# Shaping a minibinder against an Aeromicrobium dehydratase

The target is a putative pterin-4-alpha-carbinolamine dehydratase from Aeromicrobium, possibly one domain of it. The binding site combines a helix, an exposed strand edge and nearby loops.

Target sequence: MGTRDGWDVSDEALTKTYEFDDFRAAIDFMSRASERIDELDHHPEWTNVYNRVEVRLQSHDVGRVTERDERLAEVLDACASGRTVEPELDTFGHDPADVRRWGVENGLLDDESAPLDQETFTAYHEAALGPR

Starting binder, 94 residues: GKKKDLWLPLNIKVVPGTEKDLTEEQKEEREEQLEEMKEKFEEFIEENDLSEEQKEEFEEIAEKMIKIFKVMNRRKSPYAAAVPLLSNSELELN

A model of the two together, with the target as the first chain:
Amino acid sequence: MGTRDGWDVSDEALTKTYEFDDFRAAIDFMSRASERIDELDHHPEWTNVYNRVEVRLQSHDVGRVTERDERLAEVLDACASGRTVEPELDTFGHDPADVRRWGVENGLLDDESAPLDQETFTAYHEAALGPR
Amino acid sequence: GKKKDLWLPLNIKVVPGTEKDLTEEQKEEREEQLEEMKEKFEEFIEENDLSEEQKEEFEEIAEKMIKIFKVMNRRKSPYAAAVPLLSNSELELN
């Protein structure tokens, strides 16, 4: 039926209502999602009522669903399931593999399976600029 | 005496099709709404005999709601802008 589990899909919008255990859980979801929304600069139409968050996604510049809406839907589903959602990081143009290896070698990452973060990219970038 | 049922939800509603750039008057109005929301959180704490644990939990939630409000009002695109619903639930219409 829809393009994503639990989403109602049409040409005009993606819609979904998330239900959580209580008010705290709904707010926690919105807080986590807000960081990604801010980075994506793509905002949902949403309403929180106690334990529910009602969501409608549309790209208003074209009046229909676009890849931006589908990406946001994936991010929201990840946030709702409790999965860690990594914000889009400023890479400064560096290769993530190089940054990861450097981060492990320099104690910023515990091991090669640790998620990259902005602190590690920034530290790598500053180190690449050289001593001042 | 635990009063978790006293946590009144604040509705956060984002309206579609708002202007990309806010006027200075609109920015000031949004700041006033944020301050009113903070005052309502403080009033809720004072009007209810919350335990220290309940106060910490409520303040944690209030901080998250403020963050959500700020992010949704930091609109850089034409898709949506947050319209904070004040804790005066009688004024929220929803």

Initially, the binder's second helix lies along the target helix from Phe23 to Asp38. Binder Ile12 and Val14 pair through their backbones with target Asn48 and Trp46, while a binder loop reaches target Asp41, His60 and Asp61. All structures and effects here come from a prediction model, and real binding may differ.

Each step makes replacements in the binder and is compared with the best design so far, which carries on unless a variant beats it.

## The loop after the binder helix

Step 1, V71G + K76M + Y79R, is predicted to diminish binding sharply. Val71 originally rests on target Ser34 and Asp38, Lys76 hydrogen-bonds to the Asp38 backbone, and Tyr79 lies against target His60 and Asp61. The variant cannot be placed reliably, so its contacts are unknown. Glycine may both remove packing and loosen the helix.

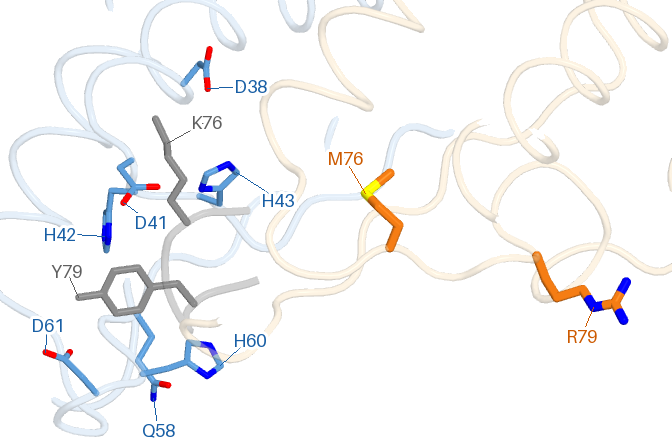
Y79R and K76M on the earlier pose near target Asp38, Asp41, His60 and Asp61, with old side chains gray, new ones orange and target residues blue. The close-ups each come from a single predicted structure, whose polar contacts are dashed; the text counts only contacts that most of the models share.

In step 2, the calculation disfavors L10S + S77K. Both loop positions only graze the target before and after, position 10 at Asn48 and position 77 around Asp41. The binder shifts, but these faint contacts do not explain the loss.

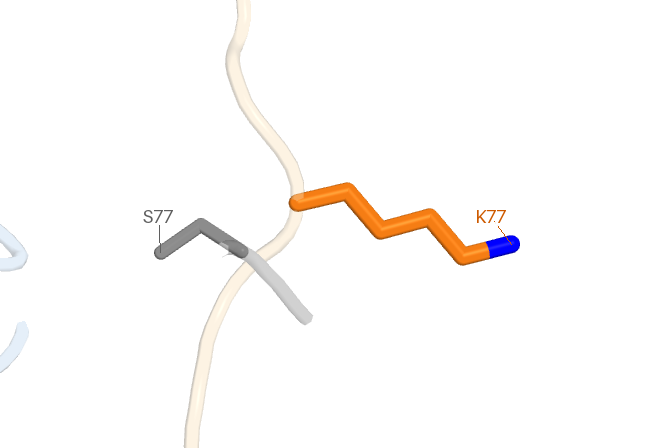
S77K, with the old binder laid onto the new pose and no target residue close enough to draw.

Step 3 brings A80S + A82G + P84L, which is predicted to boost binding greatly and becomes the best design so far. Where Ala80 only brushed target His43, Ser80 packs against His42 and His43 and hydrogen-bonds to the His43 backbone. Gly82 lightly touches the same target loop. Leu84 packs on target Trp46, whereas Pro84 had no steady contact.

The binder shifts, and its third strand now pairs with target Trp46 and Asn48. Removing proline may favor a regular strand, and glycine may ease the turn into it, though no replacement is tested alone.

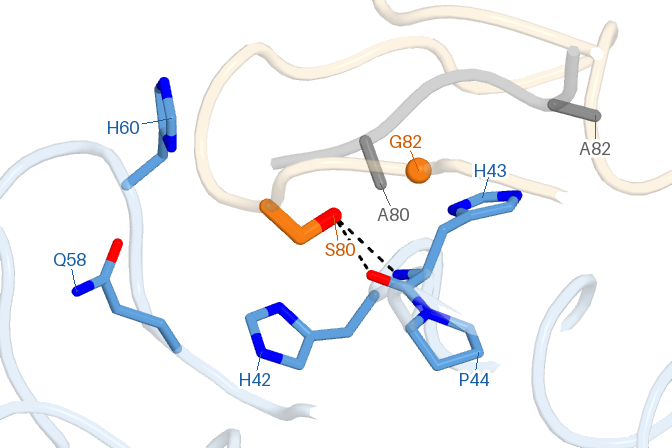
A80S and A82G near target His42, His43 and Pro44, with the old binder laid onto the new pose.

## The strand edge and the helix beside it

M65F + K67E + L84A, in step 4, is strongly disfavored by the calculation. Phe65 keeps methionine's contact with target Ile27 but loses Phe23. Lys67 had a hydrogen bond to target Ser31 and a salt bridge to Glu35; glutamate makes neither and would tend to repel Glu35. Ala84 gains a backbone hydrogen bond to target Thr47 but gives up the packing on Trp46. Any of these losses could matter.

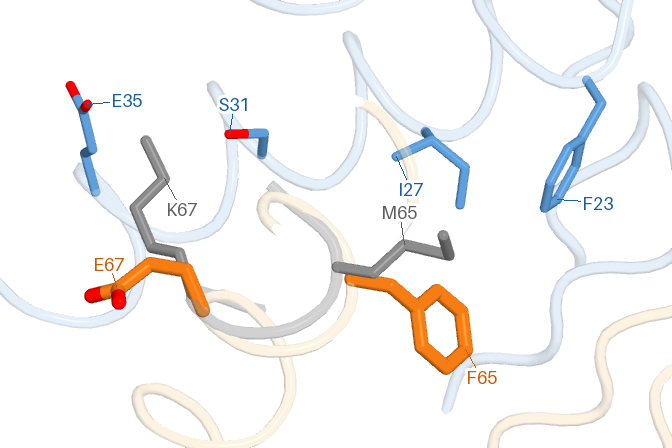
M65F and K67E beside target Phe23, Ile27, Ser31 and Glu35.

A large drop in binding is predicted for step 5, L84E + L91M. Glu84 loses the contact with target Trp46, plausibly because a carboxylate suits that aromatic surface poorly. Position 91 moves from target Phe23 to Tyr50. The binder shifts, and its Ile12 and Val14 resume their original pairing with the target strand, suggesting that two binder strands compete for one edge.

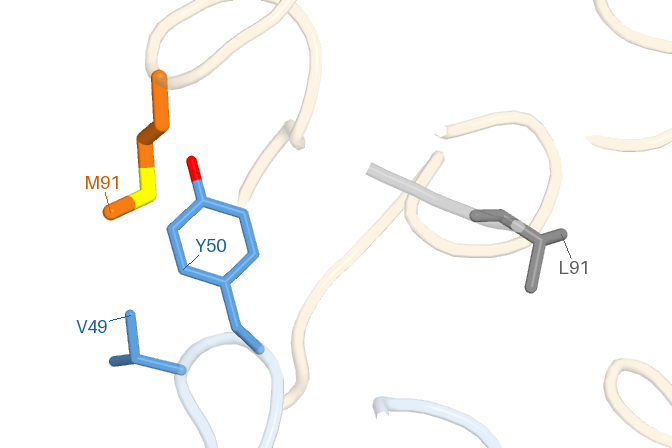
L91M near target Val49 and Tyr50, with the old binder laid onto the new pose.

Step 6, A81Y + L85K, is favored by the calculation and is carried forward as the best design so far. Ala81 packed on target Glu45, and the larger tyrosine reaches His60 too. Lys85 keeps leucine's backbone bonds to target Trp46 and Asn48 and its packing on Thr47. The binder loop also rearranges, with Ser80 now bonding to the target Asp41 backbone and Lys76 forming a salt bridge to Asp117. The ring's added coverage is a plausible contributor, but the two replacements are not separated.

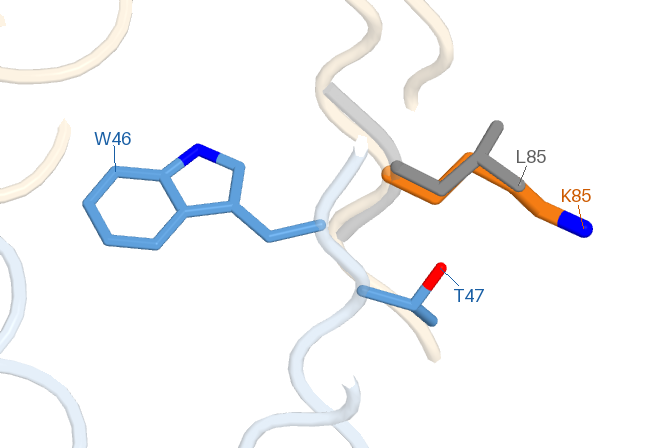
L85K beside target Trp46 and Thr47, with the old binder laid onto the new pose.

Step 7 tries I68P + N88Q, which is predicted to diminish binding. Ile68 packs on target Met30 and Ser31, while proline keeps only Met30. Binder Lys64 and Lys67 lose contacts too, as might follow from proline distorting the helix. Gln88 gains backbone pairing with target Tyr50, which Asn88 only grazed, but the variant still falls behind.

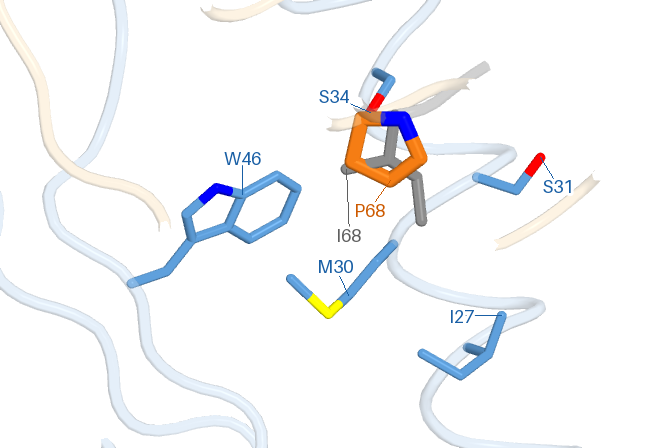
I68P facing target Ile27, Met30, Ser31 and Ser34.

The calculation also disfavors E57D + I61K + N88Q in step 8. Asp57 preserves the salt bridge to target Arg24. Ile61 packed against that arginine; Lys61 does too, and reaches Phe23, but brings a positive charge close to it. Repulsion is a reasonable explanation, though unproven. Gln88 makes only glancing contacts.

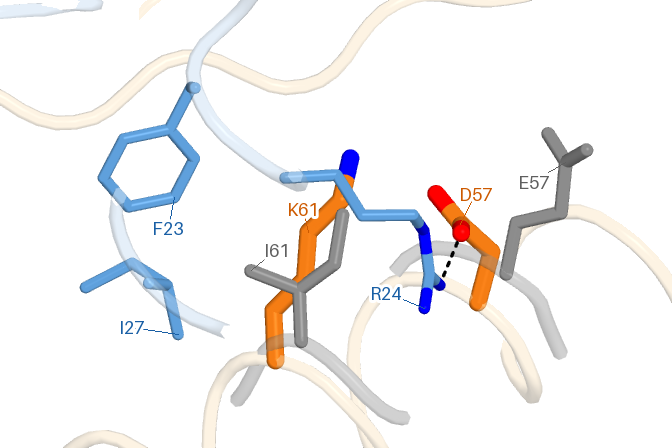
I61K and E57D near target Phe23, Arg24 and Ile27.

## The two ends of the target strand

For S77H + S89F, step 9, the prediction is diminished binding. His77 keeps the backbone bond to target Asp41 but loses serine's packing on Glu119. Phe89 still touches target Phe23 but loses the packing and hydrogen bond that Ser89 made with Tyr50. Binder Leu8 also leaves Phe23, so the larger ring may be crowding that patch.

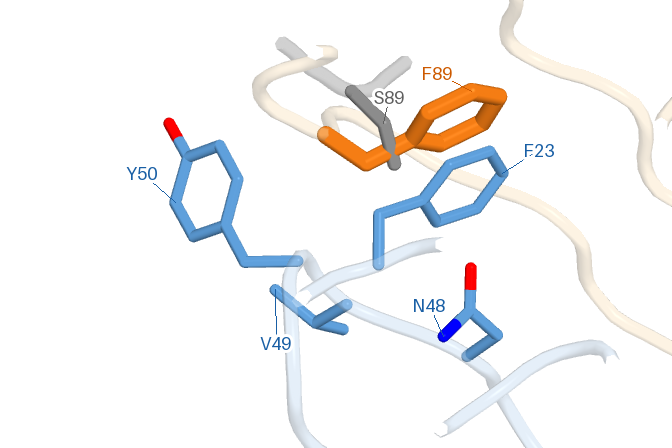
S89F among target Phe23, Asn48, Val49 and Tyr50.

Step 10, L8Y + R74E + G82R, is predicted to diminish binding severely. Arg74 had a salt bridge to target Asp38 and a backbone bond to His43, and glutamate loses both, presumably repelled by the aspartate. Arg82 loses glycine's light touch on target His43 and Pro44. Position 8 trades target Phe23 for Tyr50, and the whole binder shifts, making it hard to assign blame.

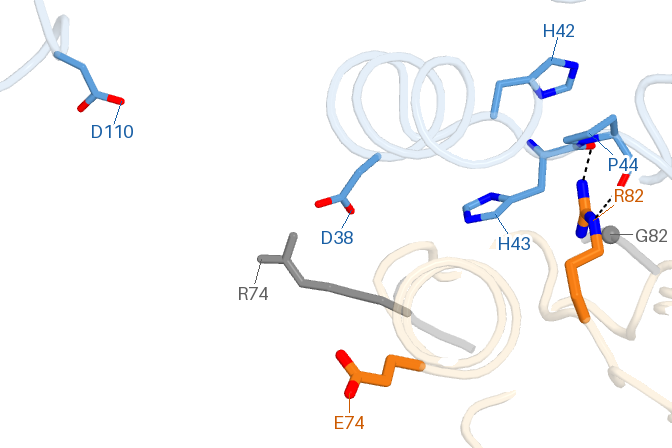
R74E and G82R near target Asp38, His42, His43 and Pro44.

With T18S + N88D in step 11, predicted binding is essentially unchanged, and the variant is not kept. Loop position 18 has no steady contact with either side chain, and Asp88 gives up only a faint touch on target Tyr50.

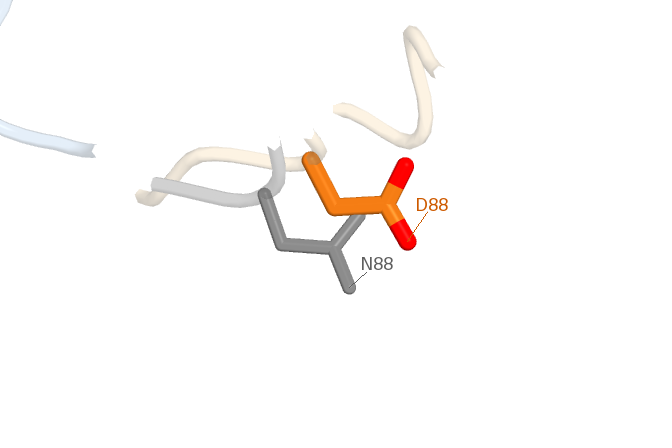
N88D, with no target residue close enough to draw.

## Packing along the helix and strand

Step 12, I68A + V71M + Y81L, is disfavored by the calculation. Ala68 only brushes target Met30 and Ser34, where isoleucine packed on Met30 and Ser31. Met71 keeps target Ser34 and Asp38 but loses valine's contact with Ile37 and its backbone bond to His43. Leu81 retains tyrosine's partners, target Glu45 and His60, so a poorer fit between the helices seems the likelier cause.

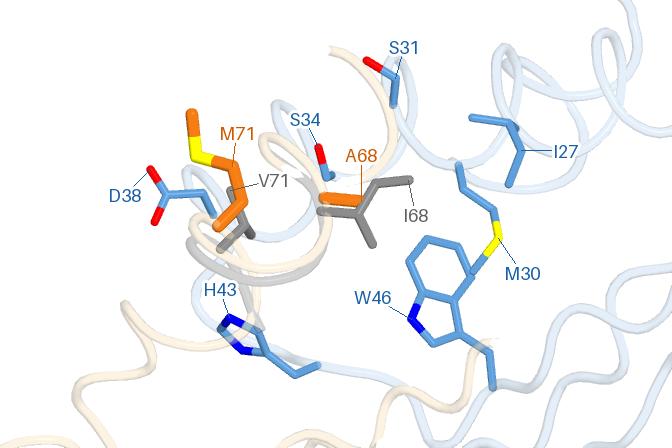
V71M and I68A along target Met30, Ser31, Ser34 and Asp38.

The calculation heavily disfavors step 13, K67H + V83R + L84R. Lys67 bonded to target Ser31 and Glu35, Val83 paired with the backbones of Pro44 and Trp46, and Leu84 packed on Trp46. None of the new residues makes a steady contact, and the binder adopts a different pose. Adjacent long, charged side chains may be incompatible with this strand pairing.

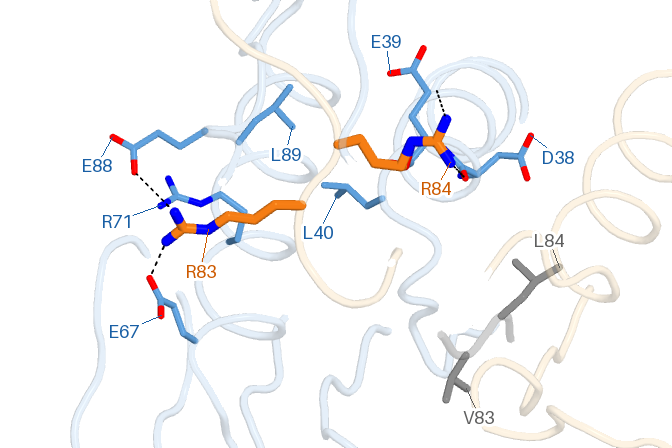
V83R and L84R near target Asp38, Glu39, Leu40 and Glu67, with the old binder laid onto the new pose.

K85Q + S89A leaves predicted binding about level in step 14 and is not adopted. Gln85 makes the same contacts as lysine with target Trp46, Thr47 and Asn48, so the charge appears unnecessary. Ala89 keeps target Phe23 but loses Tyr50. That loss is tolerated here, which suggests that bulk at position 89, or the histidine at 77, better explains step 9.

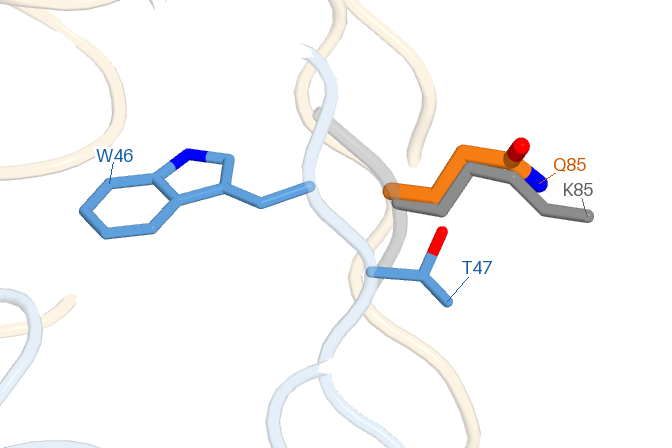
K85Q beside target Trp46 and Thr47.

Step 15, V71K + S77A, is predicted to diminish binding. Lys71 gains salt bridges to target Glu35 and Asp38 but, like methionine earlier, loses Ile37. Ala77 keeps its backbone bond to target Asp41 and loses Glu119. Exposed salt bridges compete with water and may not repay the lost packing.

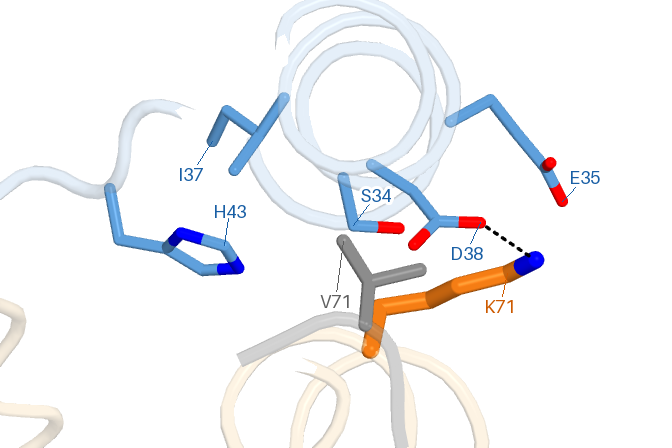
V71K near target Ser34, Glu35, Ile37 and Asp38.

## The loop and its entry into the strand

In step 16, Y81G + L91F is disfavored by the calculation. Without the ring that covered target Glu45 and His60, Gly81 only grazes His43 and His60. Phe91 packs on target Phe23 as leucine did, although binder Leu8 loses that contact. Lost coverage, a floppier loop or crowding at Phe23 could each contribute.

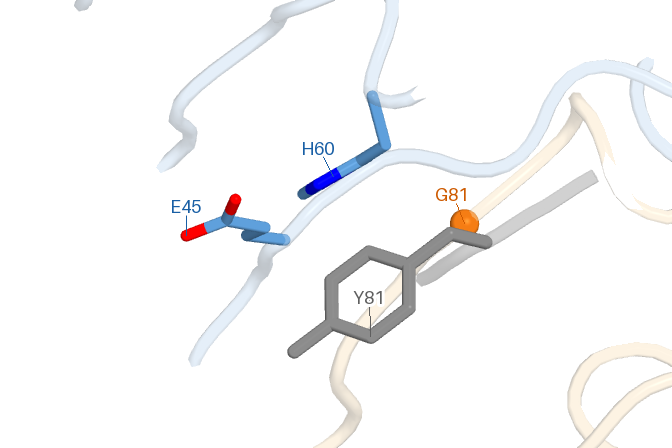
Y81G beside target Glu45 and His60.

Diminished binding is also predicted for S80V + N88Q, step 17. Valine has no hydroxyl to continue serine's hydrogen bond to the target Asp41 backbone, and neither new residue makes a steady contact. Binder Val71 and Arg74 lose contacts as well, so Ser80 may help organize the loop. However, N88Q also appears in steps 7 and 8, and its own cost cannot be excluded.

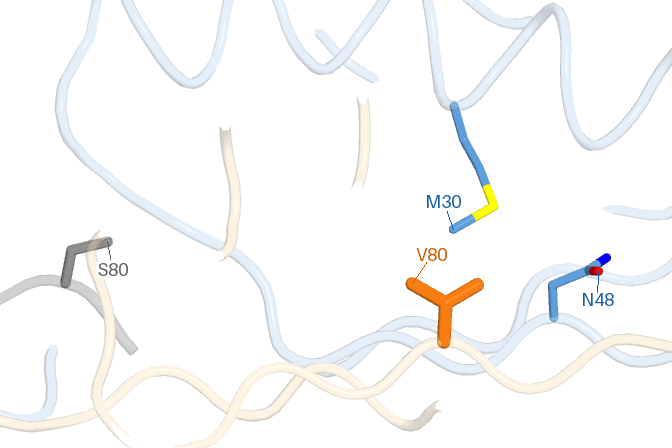
S80V with target Met30 and Asn48 drawn, the old binder laid onto the new pose.

Step 18, K76E + N88S, makes no appreciable difference to predicted binding and is not retained. Glu76 keeps the packing and backbone bond at target Asp41 while losing the salt bridge to Asp117, which therefore looks dispensable. Ser88 loses only the faint touch on target Tyr50.

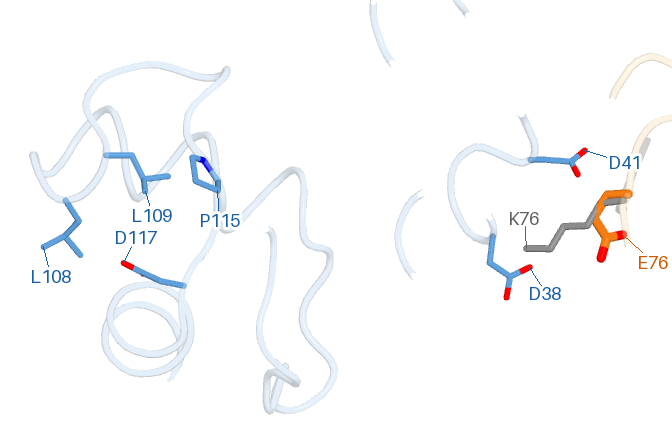
K76E near target Asp38, Asp41 and Asp117.

S80A + L84Q + K85P, in step 19, is predicted to diminish binding greatly. Ala80 loses the bond to target Asp41, Gln84 loses the packing on Trp46, and Pro85 loses the pairing with Trp46 and Asn48. The binder shifts. Proline has no backbone NH to donate, so it probably disrupts the strand pairing, though the other replacements could add to the damage.

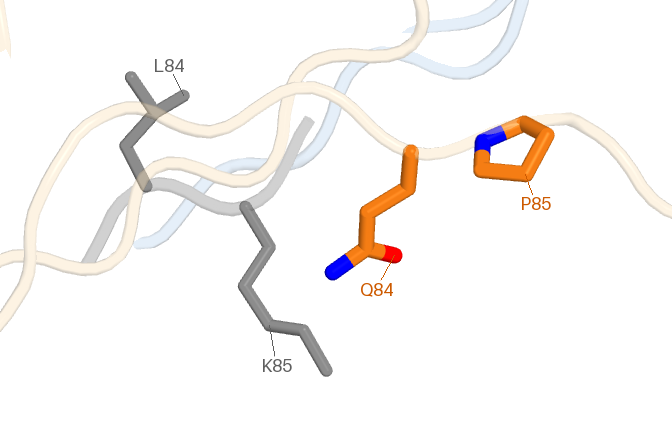
K85P and L84Q, with the old binder laid onto the new pose and no target residue close enough to draw.

## What this target wants

The best design overall comes from step 6 and carries A80S + A81Y + A82G + L84's introduction by P84L + L85K. Its interface is confidently modelled, and it is predicted to bind far better than the start.

Final sequence: GKKKDLWLPLNIKVVPGTEKDLTEEQKEEREEQLEEMKEKFEEFIEENDLSEEQKEEFEEIAEKMIKIFKVMNRRKSPYSYGVLKLSNSELELN

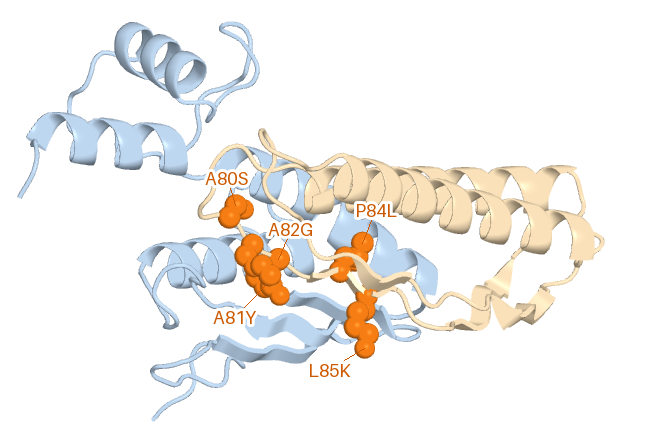
The whole final complex, with the target pale blue, the binder pale orange and side chains that differ from the start as orange spheres.

Most replacements were tested in groups, so the preferences at single positions are inferences. The predictions favor a binder strand that pairs through Val83, Lys85 and Ser87 with the target backbone from Pro44 to Asn48. Leucine suits position 84, against target Trp46: every variant that replaces it scores far worse in the calculation. Position 85 seems to need an available backbone NH more than a particular charge. Leading into that strand, the favored loop has a small hydrogen-bonding residue at 80, a large side chain at 81 over target Glu45 and His60, and glycine at 82.

Along the target helix, the predictions favor nonpolar packing from binder Ile61, Met65, Ile68, Val71 and Met72. Complementary charges flank it, with binder Glu57 meeting target Arg24, and binder Lys64, Lys67 and Arg74 meeting target Asp28, Glu35 and Asp38. Binder Leu8, a small residue at 89 and Leu91 cover target Phe23, while positions 18 and 76 appear tolerant.

The predictions argue against proline in the contact helix or paired strand, charged residues at 84, acids at 67 or 74, a positive charge beside target Arg24, and trading snug packing for exposed salt bridges.